Target, serine O-acetyltransferase from Leuconostoc (possibly a single domain): MISEVSKYILTGFAPNYYWRLRKYMMEHSKYNIFAQISRFLVRRMEYKNGSSIGGTFGSGAEFKTIPNLPHGLVGIFIHPSVKIGKNVTIYQQVTIGENGFGSEAAVIGDNVVIGAGAKIIGSVNIGNDVIIGANAVVTKDISKNQVVGGIPATILYSK

Starting minibinder, 83 residues: MKISEKNIDKLEEVLLKIIEKKEDLFEEVDEDEEEEEEEESELGIISRLLGAVMRNEDDYDEEEDEEGELYIKKLEKYVERNQ

Predicted complex (target, then binder):
């Protein structure tokens, strides 16, 4: 098993350290020096991977469980108001963002798979067990158990 | 104080070593208790360096930072002493 430090050196991403540091940052204020160290290292890992999973002292995108990231942080951008359920898989170059009007971003359910390059934009609700195809652009709610794809994303079939 | 991208990389390496040796510091109770006395000057240096990084966030490159380099060297010696 490759150590977290070795993973950091090789790829700029140490998953175990990343999620623990991010949790610490979000649980503490800017006046806590270890929260500041945590934020710095989190931002360094994100920078090296062209990524931002939005968060700072005391707030940020929430995950009910640590998501599965098959390609690490590469190109992933998640707005700080996003809420993500359990057992979610997020492939590389996924964007989950707001639509430019200052409203909240997406709420994503449990067991969702988000294919590489998919964009989920705006205040949308993604139900449980949804599969979002690669490069899909999702701008509307998706009910549970759907497979969606395309630009704009439409339902391809029900699971 | 300004901090160059090279010295940001050095700070990153130093802080990673600190985190690696103090993994249990992320337990809420123990971390607050362990850091008060022996590391206060080093924590002051870390706070100052991280403040400089936050001010330079949009432009890490191109800055002279003789003061920052001195602070980094102090932290490197601290890490070596606490191996």
């Amino acid at each position: 098993m490759i150590s977290e430090v070795s993973k950091y050196i090789l790829t700029g991403f140490a998953p175990n350290y990343y999620w623990r540091l991010r949790k610490y940052m979000m649980e503490h204020s800017k006046y806590n020096i270890f929260a500041q160290i945590s934020r710095f290292l989190v931002r360094r890992m994100e920078y090296k991977n062209g990524s931002s999973i939005g968060g700072t002292f005391g707030s940020g995108a929430e995950f009910k469980t640590i998501p599965n990231l098959p390609h690490g942080l590469v190109g992933i951008f998640i707005h700080p108001s996003v809420k993500i359920g359990k057992n979610v898989t997020i492939y590389q170059q996924v964007t989950i963002g707001e639509n430019g009007f200052g409203s909240e971003a997406a709420v994503i359910g449990d067991n969702v798979v988000i294919g590489a390059g998919a964009k989920i934009i705006g205040s949308v609700n993604i139900g449980n067990d949804v599969i979002i195809g690669a490069n899909a652009v999702v701008t509307k709610d998706i009910s549970k158990n759907q497979v969606v794809g395309g630009i704009p994303a439409t339902i391809l079939y029900s699971k | 104080m300004k901090i160059s991208e090279k010295n940001i990389d050095k700070l990153e390496e130093v802080l990673l070593k600190i985190i690696e040796k103090k993994e249990d510091l992320f337990e809420e109770v123990d971390e607050d208790e362990e850091e008060e006395e022996e590391e206060e000057s080093e924590l002051g240096i870390i706070s100052r360096l991280l403040g400089a990084v936050m001010r330079n966030e949009d432009d890490y490159d191109e800055e002279e930072d003789e003061e920052g380099e001195l602070y980094i060297k102090k932290l490197e010696k601290y890490v070596e002493r606490n191996q």

The site was a mostly helical surface of the target, with hydrophobic L21, I33, F34, I37, F40 and L41 flanked by tyrosines and by basic R20, R44 and K48. The binder met it with helices 1 and 2. All structures and binding effects here are computed estimates, not measurements.

Trial 1. Against the target, the I19V+D24S variant was predicted to perform on par with the starting design. Binder I19 had packed against target L21 and I37, while the shorter valine met Y17 and L21. Position 24 had no lasting contact as either residue. The starting design remained the current lead.

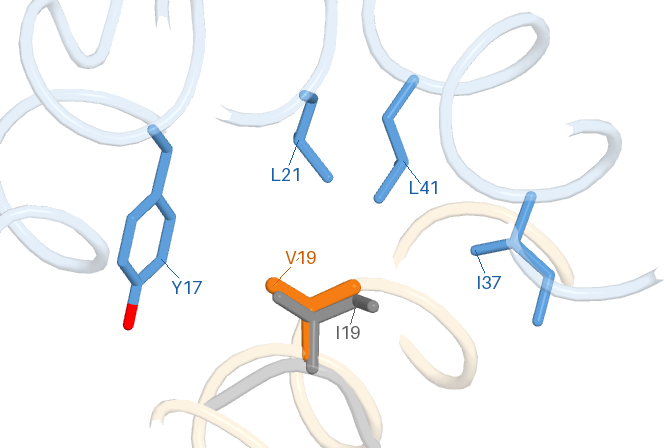
I19V beside target Y17, L21, I37 and L41, with the old side chain gray, the new one orange and target residues blue. These views use one predicted model apiece and draw its polar contacts as dashes; the discussion ignores those that don't recur across predictions.

Trial 2. Note on L25Y+I46T: predicted affinity weakened. Binder L25 had rested on target F34, and I46 on I33 and I37. The variant could not be placed reliably, so its contacts were unknown. Both mutations brought a hydroxyl to a hydrophobic patch, a plausible cost, and neither was kept.

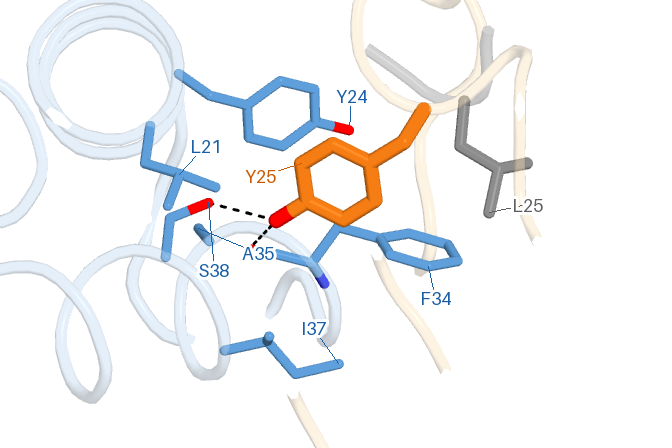
L25Y near target L21, Y24, F34 and I37.

Trial 3. With E31K+L50A+V53Y, engagement with the target was expected to be impaired, and the binding geometry became uncertain. Binder L50 had covered target Q36, I37 and F40, V53 had leaned on F40, and E31 had no regular partner. Alanine may have left a hollow, or tyrosine may have crowded F40. The set was dropped.

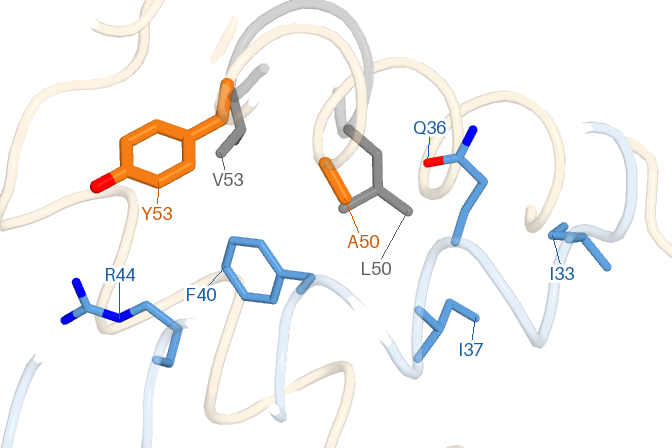
L50A+V53Y facing target Q36, I37 and F40.

Trial 4. Computed I19V+G44S against the current lead; the outcome was flat for binding. Binder V19 now touched only target Y17, giving up isoleucine's contacts with L21 and I37, and position 44 stayed out of the interface. A smaller hydrophobe at 19 again seemed tolerable, and the lead was unchanged.

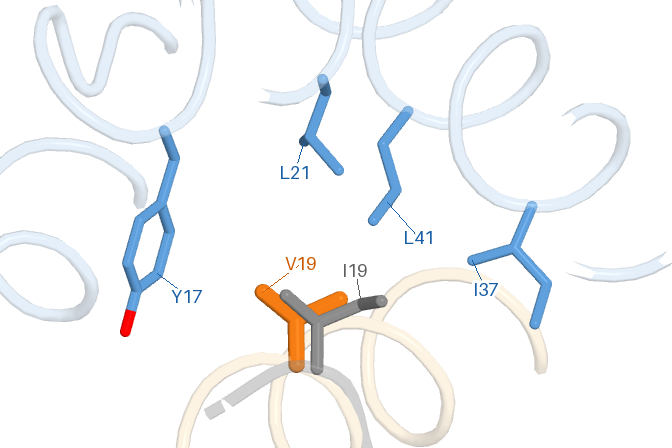
I19V among target Y17, L21, I37 and L41.

Trial 5. For the K22R+V29G variant, predicted affinity improved. Binder K22 had made no persistent contact, whereas arginine grazed target F34. Loop position 29 touched the target in neither form, and binder E23 gained a hydrogen bond to target Y17. Glycine may have eased the turn between the helices, but these modest changes did not clearly explain the gain. This became the current lead.

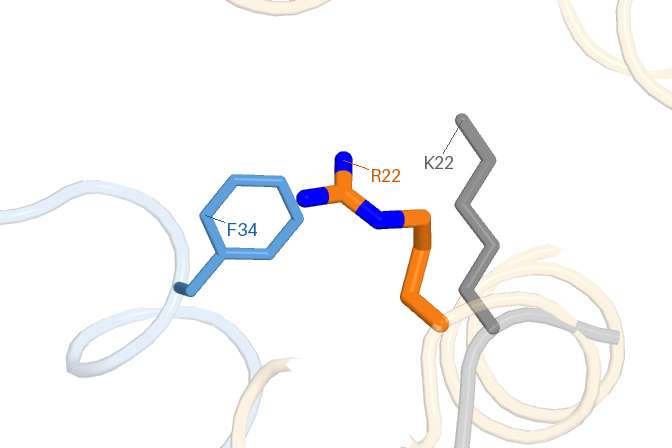
K22R next to target F34.

Trial 6. Judged against the current lead, L15F+I19N+E20W gave greatly diminished predicted binding, in a different orientation. Binder F15 retained leucine's contacts with target I37 and F40 but lost L41. N19 abandoned the L21, I37 and L41 patch, which would poorly suit a polar amide. Position 20, formerly brushing target V5 and Y17, now put tryptophan against F40 and R44, a sign of how far the binder had moved. None was retained.

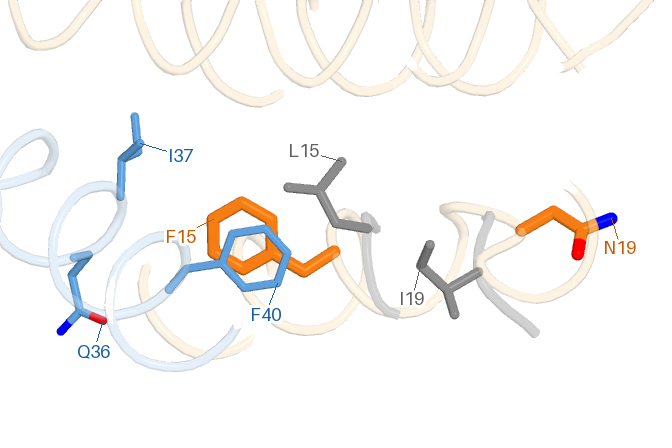
L15F+I19N near target Q36, I37 and F40, with the old binder superimposed on the new pose.

Trial 7. The E12R+E20A variant was modelled to perform far worse than the current lead, with no dependable placement. Binder E12 had hydrogen-bonded to target Y8, packed against Y8, F40 and R44, and formed salt bridges with R44 and K48. Arginine would set positive charge against those basic residues. That seemed a likelier cause than trimming the peripheral E20, though the two were not separated. Both were discarded.

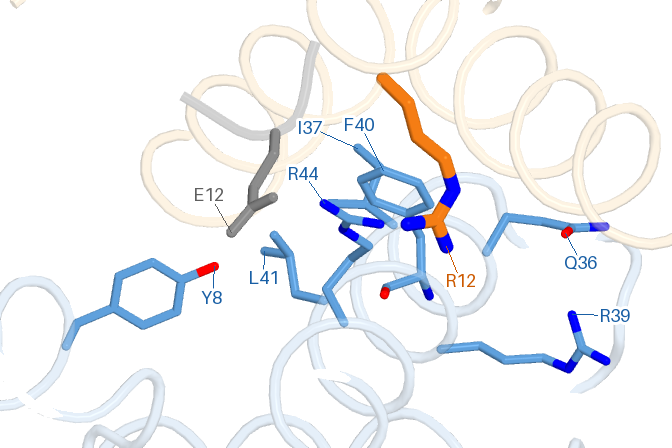
E12R near target Y8, F40 and R44, with the variant overlaid on the earlier pose.

Trial 8. Note on L15E+L50M: predicted affinity weakened sharply, and no clear binding mode emerged. Binder L15 had sat on target I37, F40 and L41, where a carboxylate would probably lose its water without finding a partner. Methionine was a milder replacement for L50, over Q36, I37 and F40, and its own effect was unresolved. The lead stood.

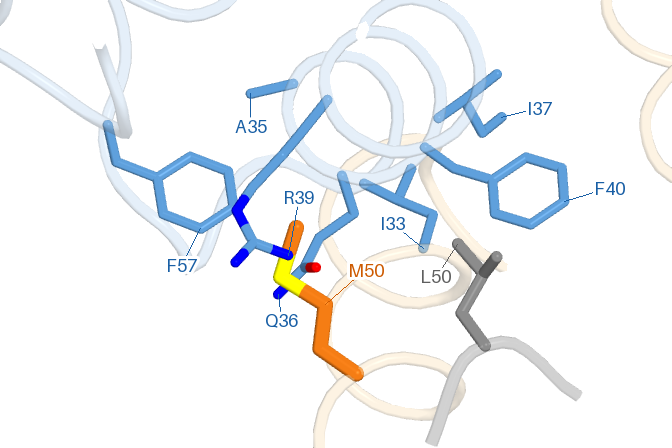
L50M near target Q36, I37 and F40, with the variant overlaid on the earlier pose.

Trial 9. If the binder took on L11E+L25P, its engagement was expected to be severely impaired. Binder L11 had packed against target F40 and L25 against F34, and the variant's position could not be established. Glutamate would put charge against an aromatic face, while proline could disrupt the end of helix 1. Neither was carried forward.

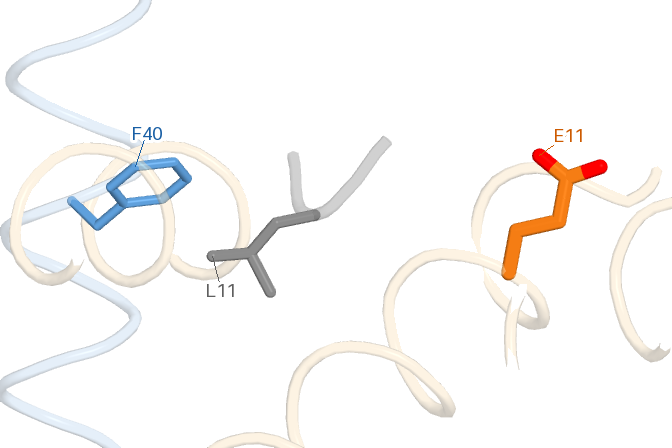
L11E beside target F40, with the variant overlaid on the earlier pose.

Trial 10. I8V+I18T+L50Y was computed against the current lead and came out strongly negative for binding, without a trustworthy arrangement. Binder I8 had touched target F40 and R44, while I18 had no consistent target contact. Tyrosine may have been too bulky for L50's place over Q36, I37 and F40. Every variant that replaced L50 had fared worse, but always with other mutations present. This set was also dropped.

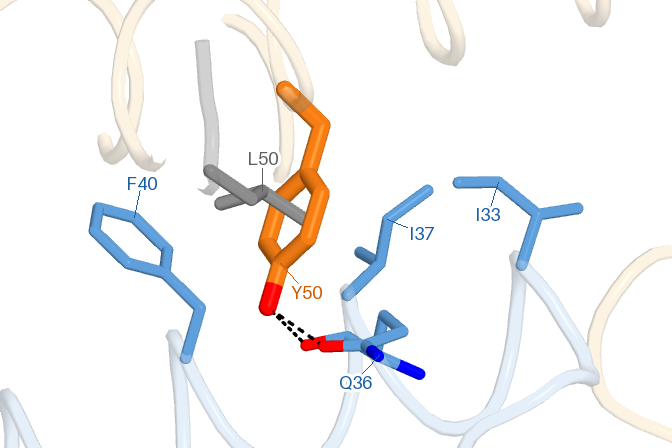
L50Y opposite target I33, Q36, I37 and F40.

Trial 11. For I8L+F26Y, predicted affinity declined steeply, and the docking was uncertain. Binder I8 had lain against target F40 and R44, and F26 against R20, L21 and Y24. Both mutations were conservative, one shifting a branch and the other adding a hydroxyl, and the old contacts offered no clear explanation. The lead was unchanged.

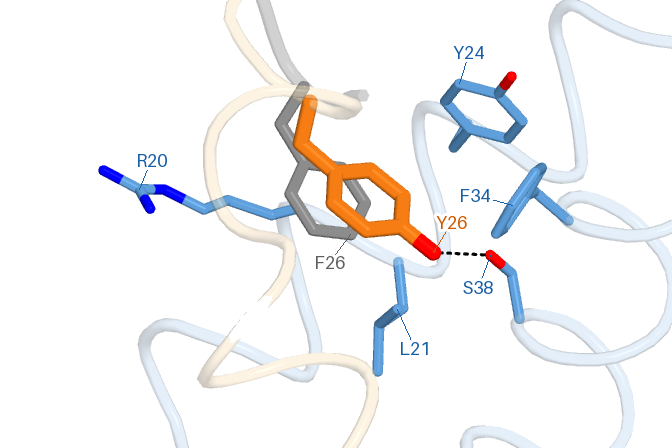
F26Y near target R20, L21 and Y24.

Trial 12. Relative to the current lead, I19M+E23L+E35F conferred improved predicted binding. Binder M19 kept target L21 and I37 and reached F34 in place of L41. L23 traded glutamate's hydrogen bond to Y17 for packing against R20, L21 and Y24. F35 met target F34, where glutamate had made no regular contact. Broader nonpolar coverage plausibly helped, though no single mutation could be credited.

Elsewhere, binder D9 gained a salt bridge to target K48, E12 reached L41 and E13 met I9. Binder I8 left target F40, L25 left F34 and F26 left R20. This variant became the current lead.

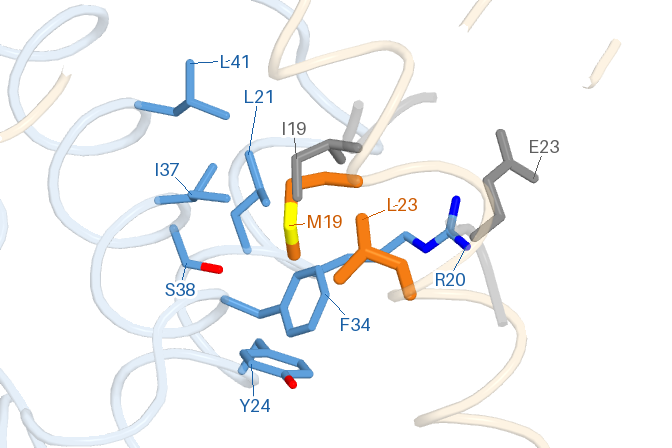
I19M+E23L against target R20, L21, Y24, F34 and I37.

Trial 13. Against the target, R22F+F26M+E27Y was predicted to perform far worse than the current lead, and its placement was unresolved. In the lead, binder R22 lay along target Y24 and F34, F26 touched K23, Y24, E27 and H28, and binder E27 formed a salt bridge with target R20. The mutations removed that charge pair and the ring at 26, either of which might have mattered. All were set aside.

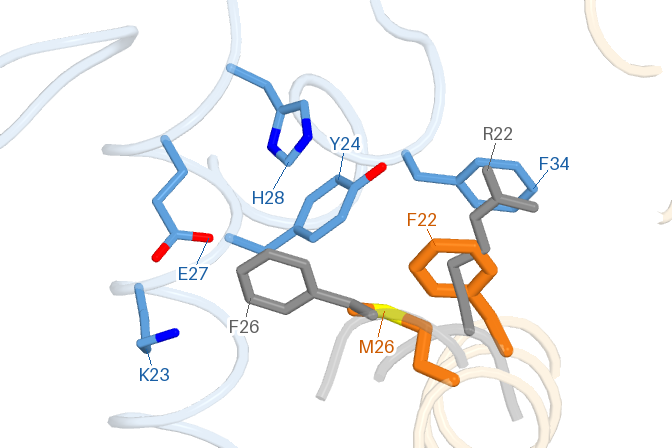
R22F+F26M near target K23, Y24, E27, H28 and F34.

Trial 14. Note on F26Y+E34N+G68A: predicted affinity improved. Binder Y26 kept phenylalanine's packing with target Y24 and H28, lost K23, and now hydrogen-bonded to target E27. Binder E31 lost its hydrogen bond to H28. Positions 34 and 68 had no stable target contact before or after, though alanine could have steadied helix 3.

F26Y had also appeared in trial 11, with a different companion mutation and a ring that started beside target R20 and L21. Its new setting by target E27 may have given the hydroxyl a partner. The variant became the current lead.

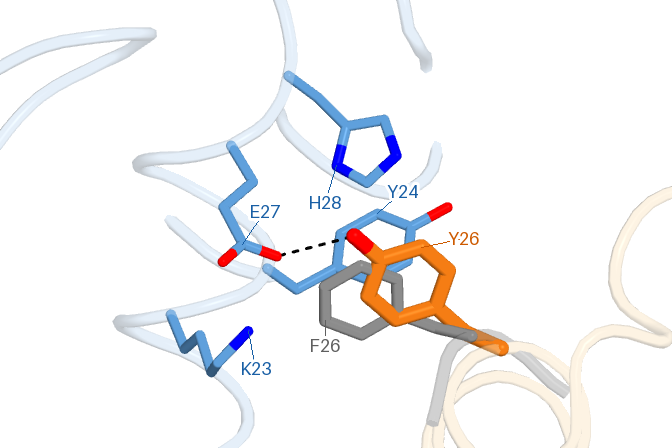
F26Y beside target K23, Y24, E27 and H28.

Trial 15. With L23N+L43I, engagement was expected to be impaired. Binder N23 hydrogen-bonded to target R20 but gave up leucine's packing with R20, L21 and Y24. I43 no longer held L43's contacts with target I33 and F34. The salt bridges from binder D9 to target K48 and from D24 to R20 also disappeared, as did the bond from Y26 to target E27. The new hydrogen bond apparently did not repay these losses, and neither mutation was kept.

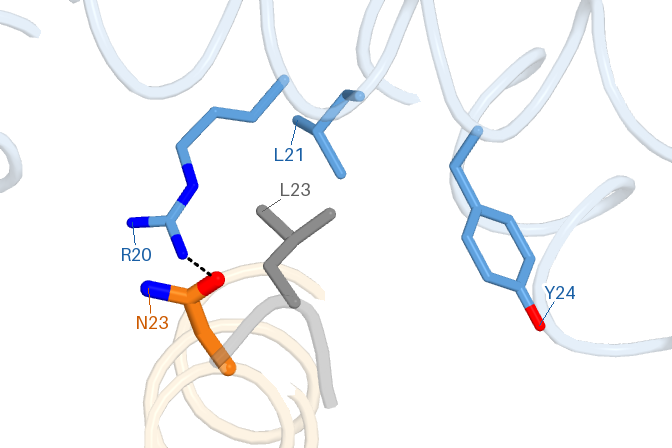
L23N beside target R20, L21 and Y24.

The best design was the trial 14 lead, carrying I19M+K22R+E23L+F26Y+V29G+E34N+E35F+G68A. It was predicted to bind far better than the start, with a confidently modelled interface.

Final sequence: MKISEKNIDKLEEVLLKIMEKRLDLYEEGDEDENFEEEEESELGIISRLLGAVMRNEDDYDEEEDEEAELYIKKLEKYVERNQ

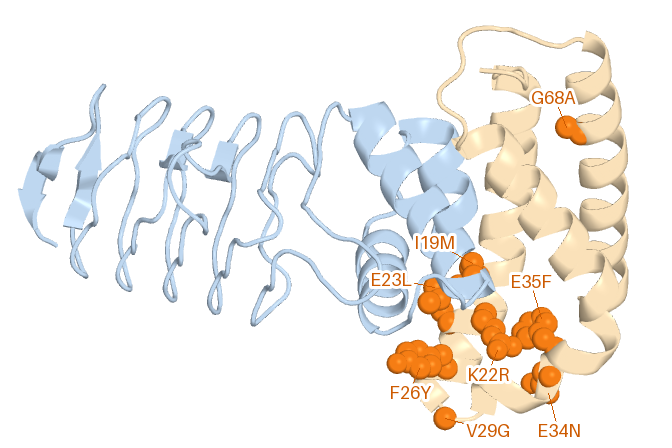
The final complex, with the target pale blue, the binder pale orange and side chains that differ from the start as orange spheres.

For this target, the predictions favored a continuous nonpolar face with acidic edges. Binder L11, L15, L50, V53 and M54 covered target F40, with the middle pair of leucines, L15 and L50, also meeting I37. Binder M19, F35, L43 and I46 covered the patch formed by target L21, I33, F34 and I37. Leucine suited binder position 23 against target L21 and Y24, arginine at 22 lay on F34, and tyrosine suited 26 when it could reach target E27. At the edges, binder E5, D9 and E12 paired with the basic patch of target R44 and K48, and binder D24 and E27 with target R20.

The predictions disfavored variants that put polar or charged side chains at binder positions 11, 15, 19 or 46, asparagine at 23, positive charge at 12 or proline at 25, or that replaced L50. Because mutations came in groups, these preferences remained inferences about individual positions.